Our target is an HTH marR-type domain-containing protein: MLEPRQLNETDREILEFMARDGGRVTPSWVAEETDNKRAYVSQRLKRLKEHAHIEQPHRGLWVLVDDPREADDE

We start from this antibody Fv, with each chain numbered sequentially: VH: QVQLQQSGAELARPGASVKLSCKATGYTFTRHPIQWVKQRPGQGMEWIGAISPRSGSTRYTQKFKGKATLTADKSSSTAFMQLRSLASEDSAVYYCARIDYSYRRGGSNYWGQGTTLTVSS VL: QAVVTQESALTTSPGETVTLTCRSSTGAVDVFNYVNWVQEKPDHLFTGLIGGTSNRLPGVPARFSGSLIGDKAALTITGAQTEDEAIYFCALTDRGLTVFGGGTKLTVL

Predicted starting complex, target first:
């Protein structure tokens, strides 16, 4: 499980986009919406999966499970 | 225990505006989007839109752009929907529901009790 | 915008298996969009049943399951019970926008 301080800016953008859009995204859609390279987005998604925050139920599809960002601290 | 408590029934005149509320308790408000749904007799269910309380980011069905405005207040854990330029077709029951992705998928297992809006001349 | 189509009504009997379907006008229901199933009982009692097309929500009886059948989403009730008499809505979500079907009135006789 990642702590909030272990998230970089790109991780936070990805998580906000996923949370906004019902928790299901593709790497290409995330990359376009966050102005990031697809390969970098895929790398960050894999790291989030390794720590059980997201799942990949199908090739090319990622699902938010447990958002590691801070609650109510904005 | 998760609960969504909606504001009480509203009676409004055509052309007016109304602001409906949805107070969330029993969970961390900023971790889950709130969606809004309209139900009219004989018209079924219409999805209005959703808001992310953390960022205030919103999405709307095209029909409701310009009609509905979704906001959220983190300090009171309350989501709001303002409906403007009210007309008779806006008479309906309006629901808020929490979008829950913590079970591997989106879905809404917690619904408010509904707010009845009556627009009469 | 998609039109989501459901059977208007179905009748079953206690102990029978019944399948409700959910079809989109814009294409196949697949893994890149998803369907949620919601039960409405009298007095506007809404209960989420299925999220993400196939995942039963917490507290939902095991007789309810969600799946893809061809290009449609399906809600299957295996061994229907009299308390399952209700209106069942599917809601299709694609890229953060949701469209409800017209609902299926299930009668259990």
């Amino acid at each position: 499980m990642l702590e909030p301080r272990q998230l970089n800016e790109t991780d936070r953008e990805i998580l906000e986009f996923m949370a906004r859009d019902g928790g299901r995204v593709t790497p290409s859609w995330v990359a376009e919406e966050t102005d990031n390279k697809r390969a970098y987005v895929s790398q960050r998604l894999k790291r989030l999966k390794e720590h059980a925050h997201i799942e990949q139920p199908h090739r090319g599809l990622w699902v938010l499970v447990d958002d590691p960002r801070e609650a109510d601290d904005e | 225990q998760v609960q969504l408590q909606q504001s009480g029934a509203e009676l409004a005149r055509p052309g007016a505006s109304v602001k409906l509320s949805c107070k969330a308790t029993g969970y961390t408000f900023t971790r889950h989007p709130i969606q809004w749904v309209k139900q009219r007799p004989g018209q079924g269910m219409e999805w209005i839109g959703a808001i992310s309380p953390r960022s205030g980011s919103t999405r709307y069905t095209q029909k409701f752009k310009g009609k509905a405005t979704l906001t959220a207040d983190k300090s009171s854990s309350t989501a709001f929907m303002q409906l403007r330029s009210l007309a008779s077709e806006d008479s309906a029951v309006y629901y808020c529901a929490r979008i829950d992705y913590s079970y591997r998928r989106g879905g809404s297992n917690y619904w408010g009790q509904g707010t009845t809006l009556t627009v009469s001349s | 915008q998609a039109v989501v189509t459901q059977e208007s009504a179905l009748t079953t009997s206690p102990g029978e298996t019944v399948t409700l379907t959910c079809r989109s006008s814009t294409g196949a229901v697949d893994v890149f969009n998803y369907v949620n199933w919601v039960q409405e009982k009298p007095d506007h009692l809404f209960t989420g049943l299925i999220g993400g097309t196939s995942n039963r929500l917490p507290g939902v009886p095991a007789r309810f399951s969600g799946s893809l059948i061809g290009d449609k989403a399906a809600l299957t009730i295996t061994g229907a019970q009299t308390e399952d008499e209700a209106i069942y809505f599917c809601a299709l979500t694609d890229r953060g926008l949701t469209v409800f079907g017209g609902g299926t009135k299930l009668t259990v006789l």

Every structure and every shift in binding you will hear about is predicted by a computational model, and none is measured.

The first candidate carries heavy T30V, in CDR-H1. Per the model, binding moves upward from the starting sequence. The start has no reliable placement on the target, whereas this candidate settles into one, with heavy V30 against target A71. Valine replaces threonine's hydroxyl with a methyl, which plausibly suits a small nonpolar neighbour. This becomes the parent sequence, the one we build on.

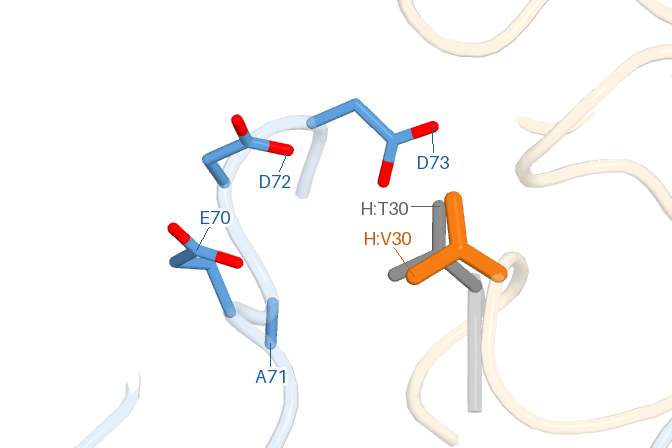
Heavy T30V near target A71, with the old side chain gray, the new one orange and target residues blue. Throughout, dashed lines are the polar contacts of just the one model drawn; the discussion ignores those that don't recur across predictions.

Next come heavy S52L in CDR-H2 and heavy G106A in CDR-H3. With these changes, the predicted interaction is essentially undisturbed. Heavy S52 hydrogen bonds to target E16, and leucine trades that bond for packing against target A19 and R20. Heavy A106 just grazes target G22, where glycine has no lasting contact. Gains and losses may cancel, and the parent sequence stays.

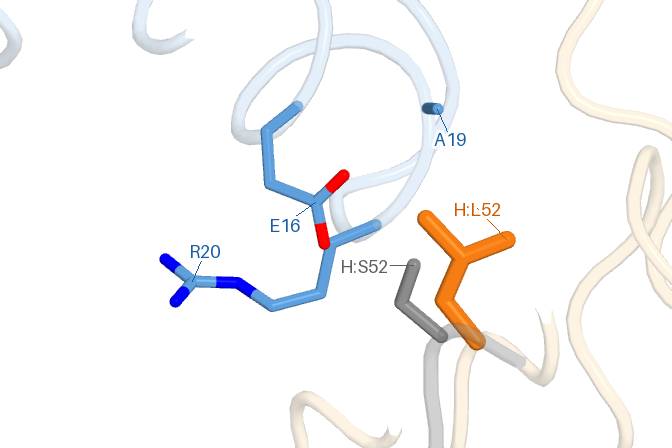
Heavy S52L beside target E16, A19 and R20.

Now take heavy R59Q, in CDR-H2. Where this change is made, predicted affinity falls sharply. Heavy R59 lies against target R20, so you might expect relief from separating two positive charges. Yet with glutamine the model cannot place the antibody with confidence. Arginine's length or charge may matter more than that local repulsion, and we keep it.

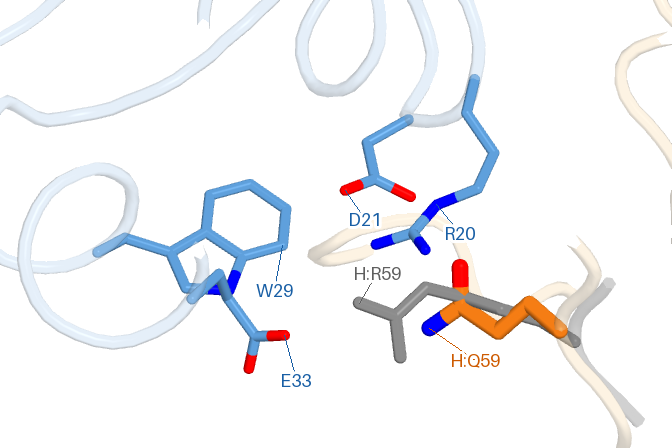
Heavy R59Q with target R20, D21, W29 and E33.

We cross to CDR-L3 for light R95Y. The computed consequence is greatly weakened binding. In the parent sequence, light R95 rests against target W29, and arginine is generally a good partner for an aromatic ring. Tyrosine could in principle pack there too, but this candidate has no dependable bound arrangement, so we set it aside.

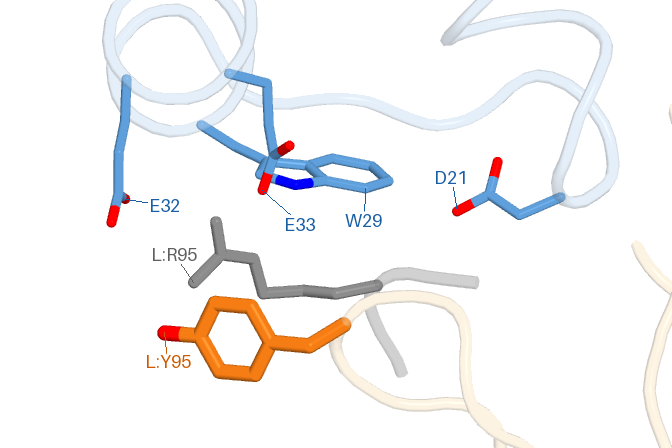
Light R95Y laid onto the earlier design's pose, with target D21, W29, E32 and E33.

What about light R95W? According to the model, binding moves far downward from the parent sequence. Arginine's contact with target W29 again gives way to an uncertain placement. A larger ring does not help, which suggests that this position needs arginine's charge or flexibility more than aromatic surface.

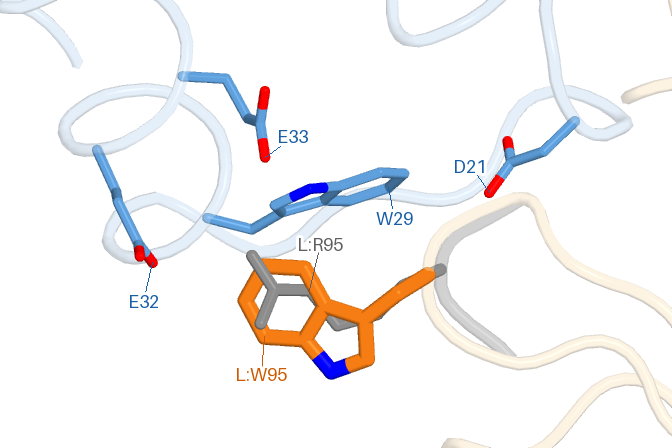
Light R95W superimposed on the earlier design's pose, near target W29, E32 and E33.

The next candidate combines light V31L in CDR-L1 with light D94Y in CDR-L3. Owing to this pair, the modelled interaction is reinforced. Light L31 keeps valine's packing against target H58, though a backbone hydrogen bond to target R24 goes. Light D94 has no consistent partner, while tyrosine reaches target W29. That aromatic contact is a tempting explanation, but we cannot divide the credit. Both changes enter the parent sequence.

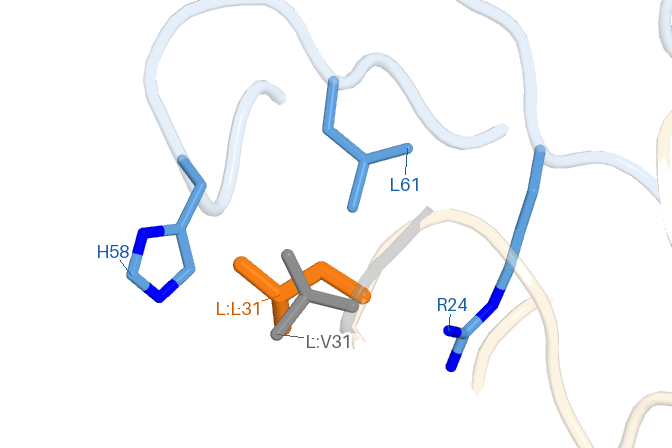
Light V31L beside target R24, H58 and L61.

Consider now heavy T28R in CDR-H1 together with heavy Y101F in CDR-H3. With both in place, expected affinity slips. Heavy T28 sits against target A71, whereas arginine only brushes target D73. Heavy Y101 covers target A19, G22 and G23, and phenylalanine retains just A19. Elsewhere, heavy R54 exchanges a hydrogen bond to the backbone of target E70 for a salt bridge with that residue, and heavy Y103 meets target P57. The lost packing may outweigh those gains, though either change could be responsible. We keep neither.

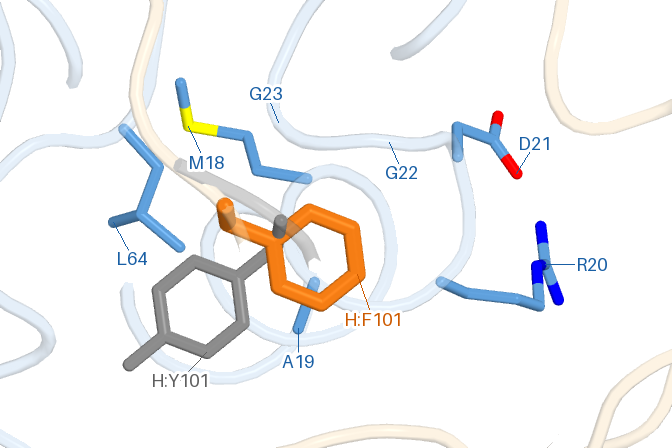
Heavy Y101F among target A19, G22, G23 and L64.

Further along CDR-H3, we come to heavy Y103K. The predicted result is weaker binding. Tyrosine lies against target V63, while lysine makes only glancing contact with target V65. Heavy R104 takes over at target V63, but heavy T28 leaves target A71 and heavy R31 loses its hydrogen bond to the backbone of target D67. A ring seems to suit this nonpolar patch better than a charged chain, so tyrosine stays.

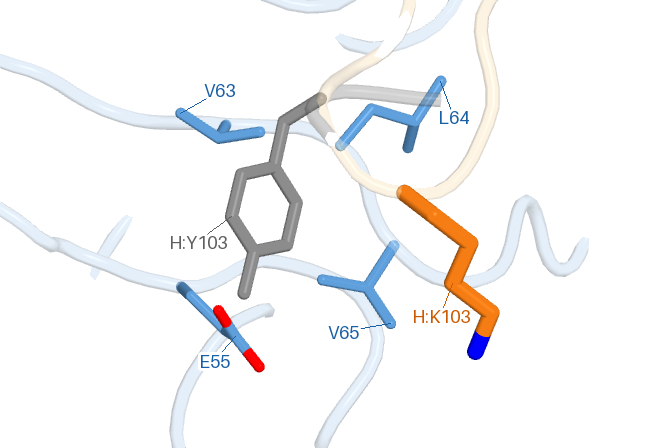
Heavy Y103K with target E55, V63, L64 and V65.

Back in CDR-L3, the change is light R95F. In the model, binding moves downward. In the current parent sequence, light R95 both touches target W29 and forms a salt bridge with target E32. Phenylalanine preserves the ring contact but cannot pair with the acid. Light Y94 also parts from target W29, and heavy Y103 from target V63. I infer that packing alone is insufficient here.

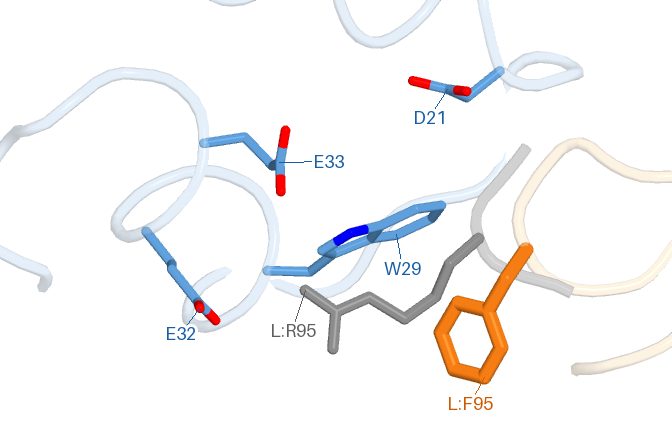
Light R95F beside target D21, W29, E32 and E33.

Now we pair heavy S52K with light Y94T. Because of these changes, the computed interaction is severely undermined. They remove the serine that bonds to target E16 and the tyrosine that leans on target W29, and no trustworthy pose emerges. Lysine might be unwelcome near target R20, or threonine too short to reach the tryptophan, but this candidate cannot tell us which. The parent sequence stands.

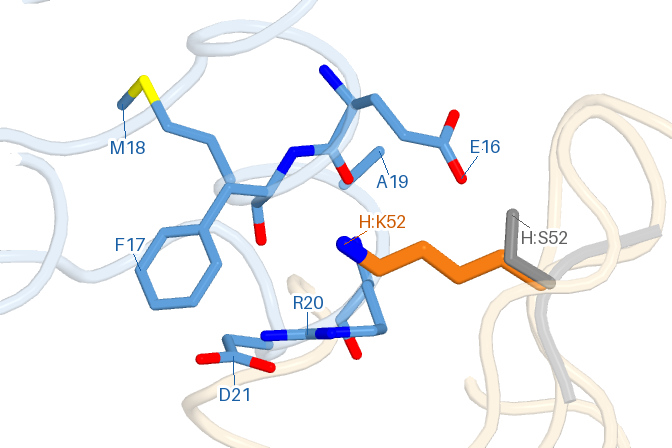
Heavy S52K laid onto the earlier design's pose, with target E16, A19, R20 and D21.

Our next candidate carries light R95N. With asparagine here, predicted affinity drops steeply. The contacts of light R95 with target W29 and E32 give way to a complex the model cannot settle. Asparagine is polar, but short and neutral. Taken with the aromatic replacements, this suggests that the site favors reach combined with positive charge.

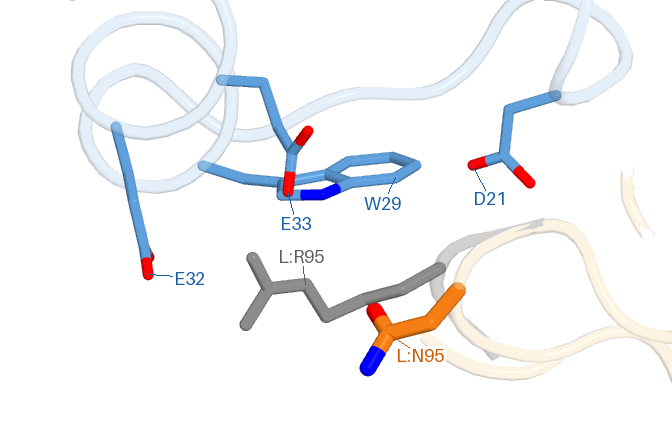
Light R95N near target D21, W29, E32 and E33.

Here is heavy G106A on its own. The modelled consequence is strengthened binding. Glycine makes no stable contact, while alanine now nestles against target G22. Heavy Y101 gives up its own packing there and gains a backbone-to-backbone hydrogen bond with target G23, and light G96 gains a backbone hydrogen bond to target D21. The added methyl may fill a small gap and steady the loop. We carry it forward.

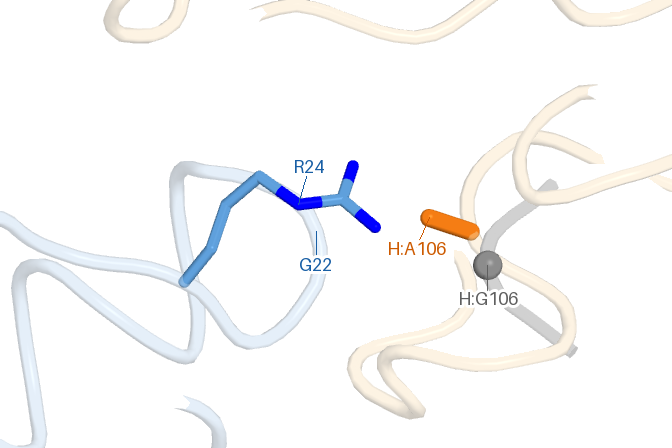
Heavy G106A beside target G22 and R24.

On that background we look at heavy Y101F alone. By the model's estimate, binding moves downward. Tyrosine contacts target A19 and L64 and makes the backbone bond with target G23. Phenylalanine touches target A19 and G22 instead, and heavy Y103 loses contact with target R24. The missing hydroxyl is no part of a backbone bond, so the effect is probably indirect, through how the loop sits. We retain tyrosine.

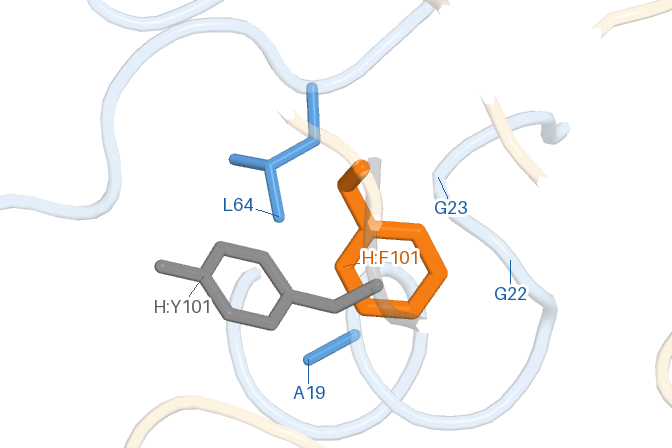
Heavy Y101F with target A19, G22, G23 and L64.

One position along is heavy S102L. Through this change, the predicted interaction is reinforced. Serine scarcely reaches target G22, whereas leucine packs against target L64, a natural pairing of hydrophobic side chains. Heavy Y101 also gains a hydrogen bond to target D67, and light F32 meets target H58, so the benefit may extend beyond the leucine itself. It joins the parent sequence.

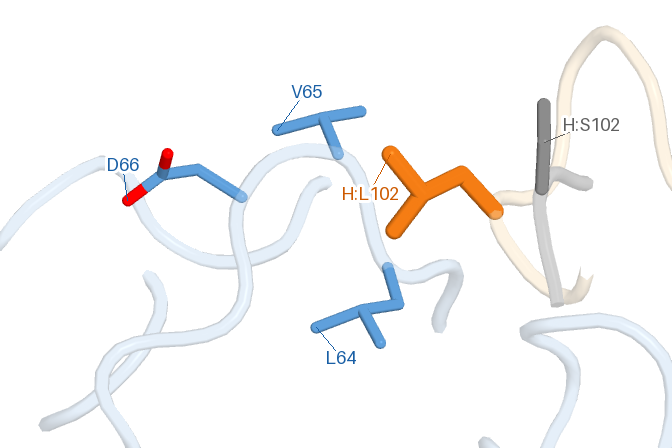
Heavy S102L beside target L64, V65 and D66.

We return to CDR-H2 for heavy S52L by itself. Where this change is made, computed affinity climbs. The hydrogen bond to target E16 goes, but leucine spreads across target E16, A19 and R20. Remember that charged residues have carbon stems to pack against. That packing apparently outweighs both the lost bond and a new approach of light R95 to the similarly charged target R20, and we keep the change.

Notice that heavy S52L and G106A make little difference together in an earlier parent sequence, yet each helps later. Background seems to matter, although the contacts do not fully explain why.

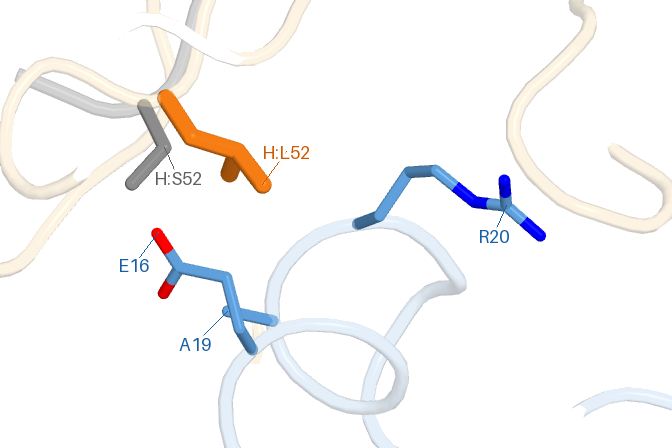
Heavy S52L with target E16, A19 and R20.

In this parent sequence, we make heavy Y101F. The predicted consequence is much weaker binding. Tyrosine lies against target A19, L64 and D67, bonds through its backbone to target G23, and hydrogen bonds to D67, presumably through its hydroxyl. Phenylalanine contacts only target G22. Light Y34 loses target G22 and light G96 loses its bond to target D21, while gains such as a salt bridge from heavy R59 to D21 apparently cannot compensate. The hydroxyl may hold the ring where it supports the wider interface, so tyrosine remains.

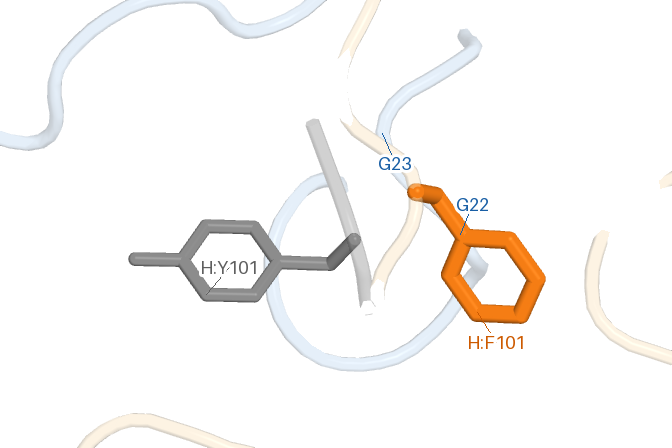
Heavy Y101F near target G22 and G23, with the old binder laid onto the new pose.

The best design overall therefore carries heavy T30V, S52L, S102L and G106A, with light V31L and D94Y. Its interface is confidently modelled, and it is predicted to bind far better than the start.

Here is its sequence: VH: QVQLQQSGAELARPGASVKLSCKATGYTFVRHPIQWVKQRPGQGMEWIGAILPRSGSTRYTQKFKGKATLTADKSSSTAFMQLRSLASEDSAVYYCARIDYLYRRAGSNYWGQGTTLTVSS VL: QAVVTQESALTTSPGETVTLTCRSSTGAVDLFNYVNWVQEKPDHLFTGLIGGTSNRLPGVPARFSGSLIGDKAALTITGAQTEDEAIYFCALTYRGLTVFGGGTKLTVL

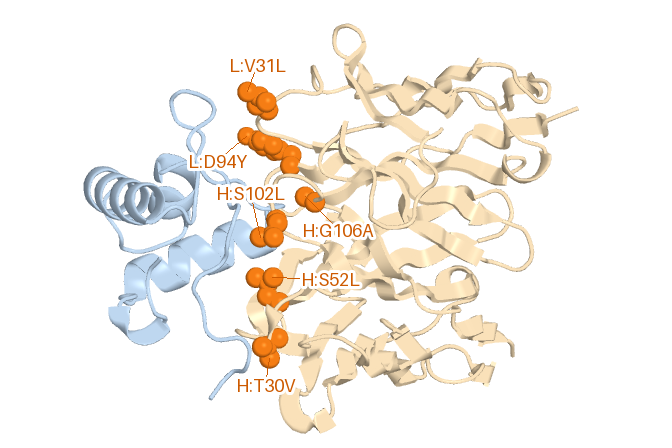
The whole final complex, with the target pale blue, the binder pale orange and side chains that differ from the start as orange spheres.

So what does this target want from a binder? The predictions favor an aromatic and hydrophobic CDR-H3: tyrosine at heavy 101 by target A19, G23 and D67, leucine at heavy 102 on target L64, tyrosine at heavy 103 on target V63, and alanine at heavy 106 on target G22. Around target R20, they favor leucine at heavy 52, in the later background, and arginine at heavy 59, which ends up paired with target E33. Valine at heavy 30 helps early, although heavy T28 and R31 cover target A71 in the final complex.

On the light chain, the predictions favor arginine at 95, lying against target W29 and bridging to target E32 and E33. They also favor, as a pair, leucine at light 31 by target H58 and tyrosine at light 94 by target W29. They argue against aromatic residues or asparagine at light 95, glutamine at heavy 59, phenylalanine at heavy 101 and lysine at heavy 103, and against combining lysine at heavy 52 with threonine at light 94. Broadly, they reward added nonpolar packing where small side chains leave room, provided those key arginines and tyrosines stay in place.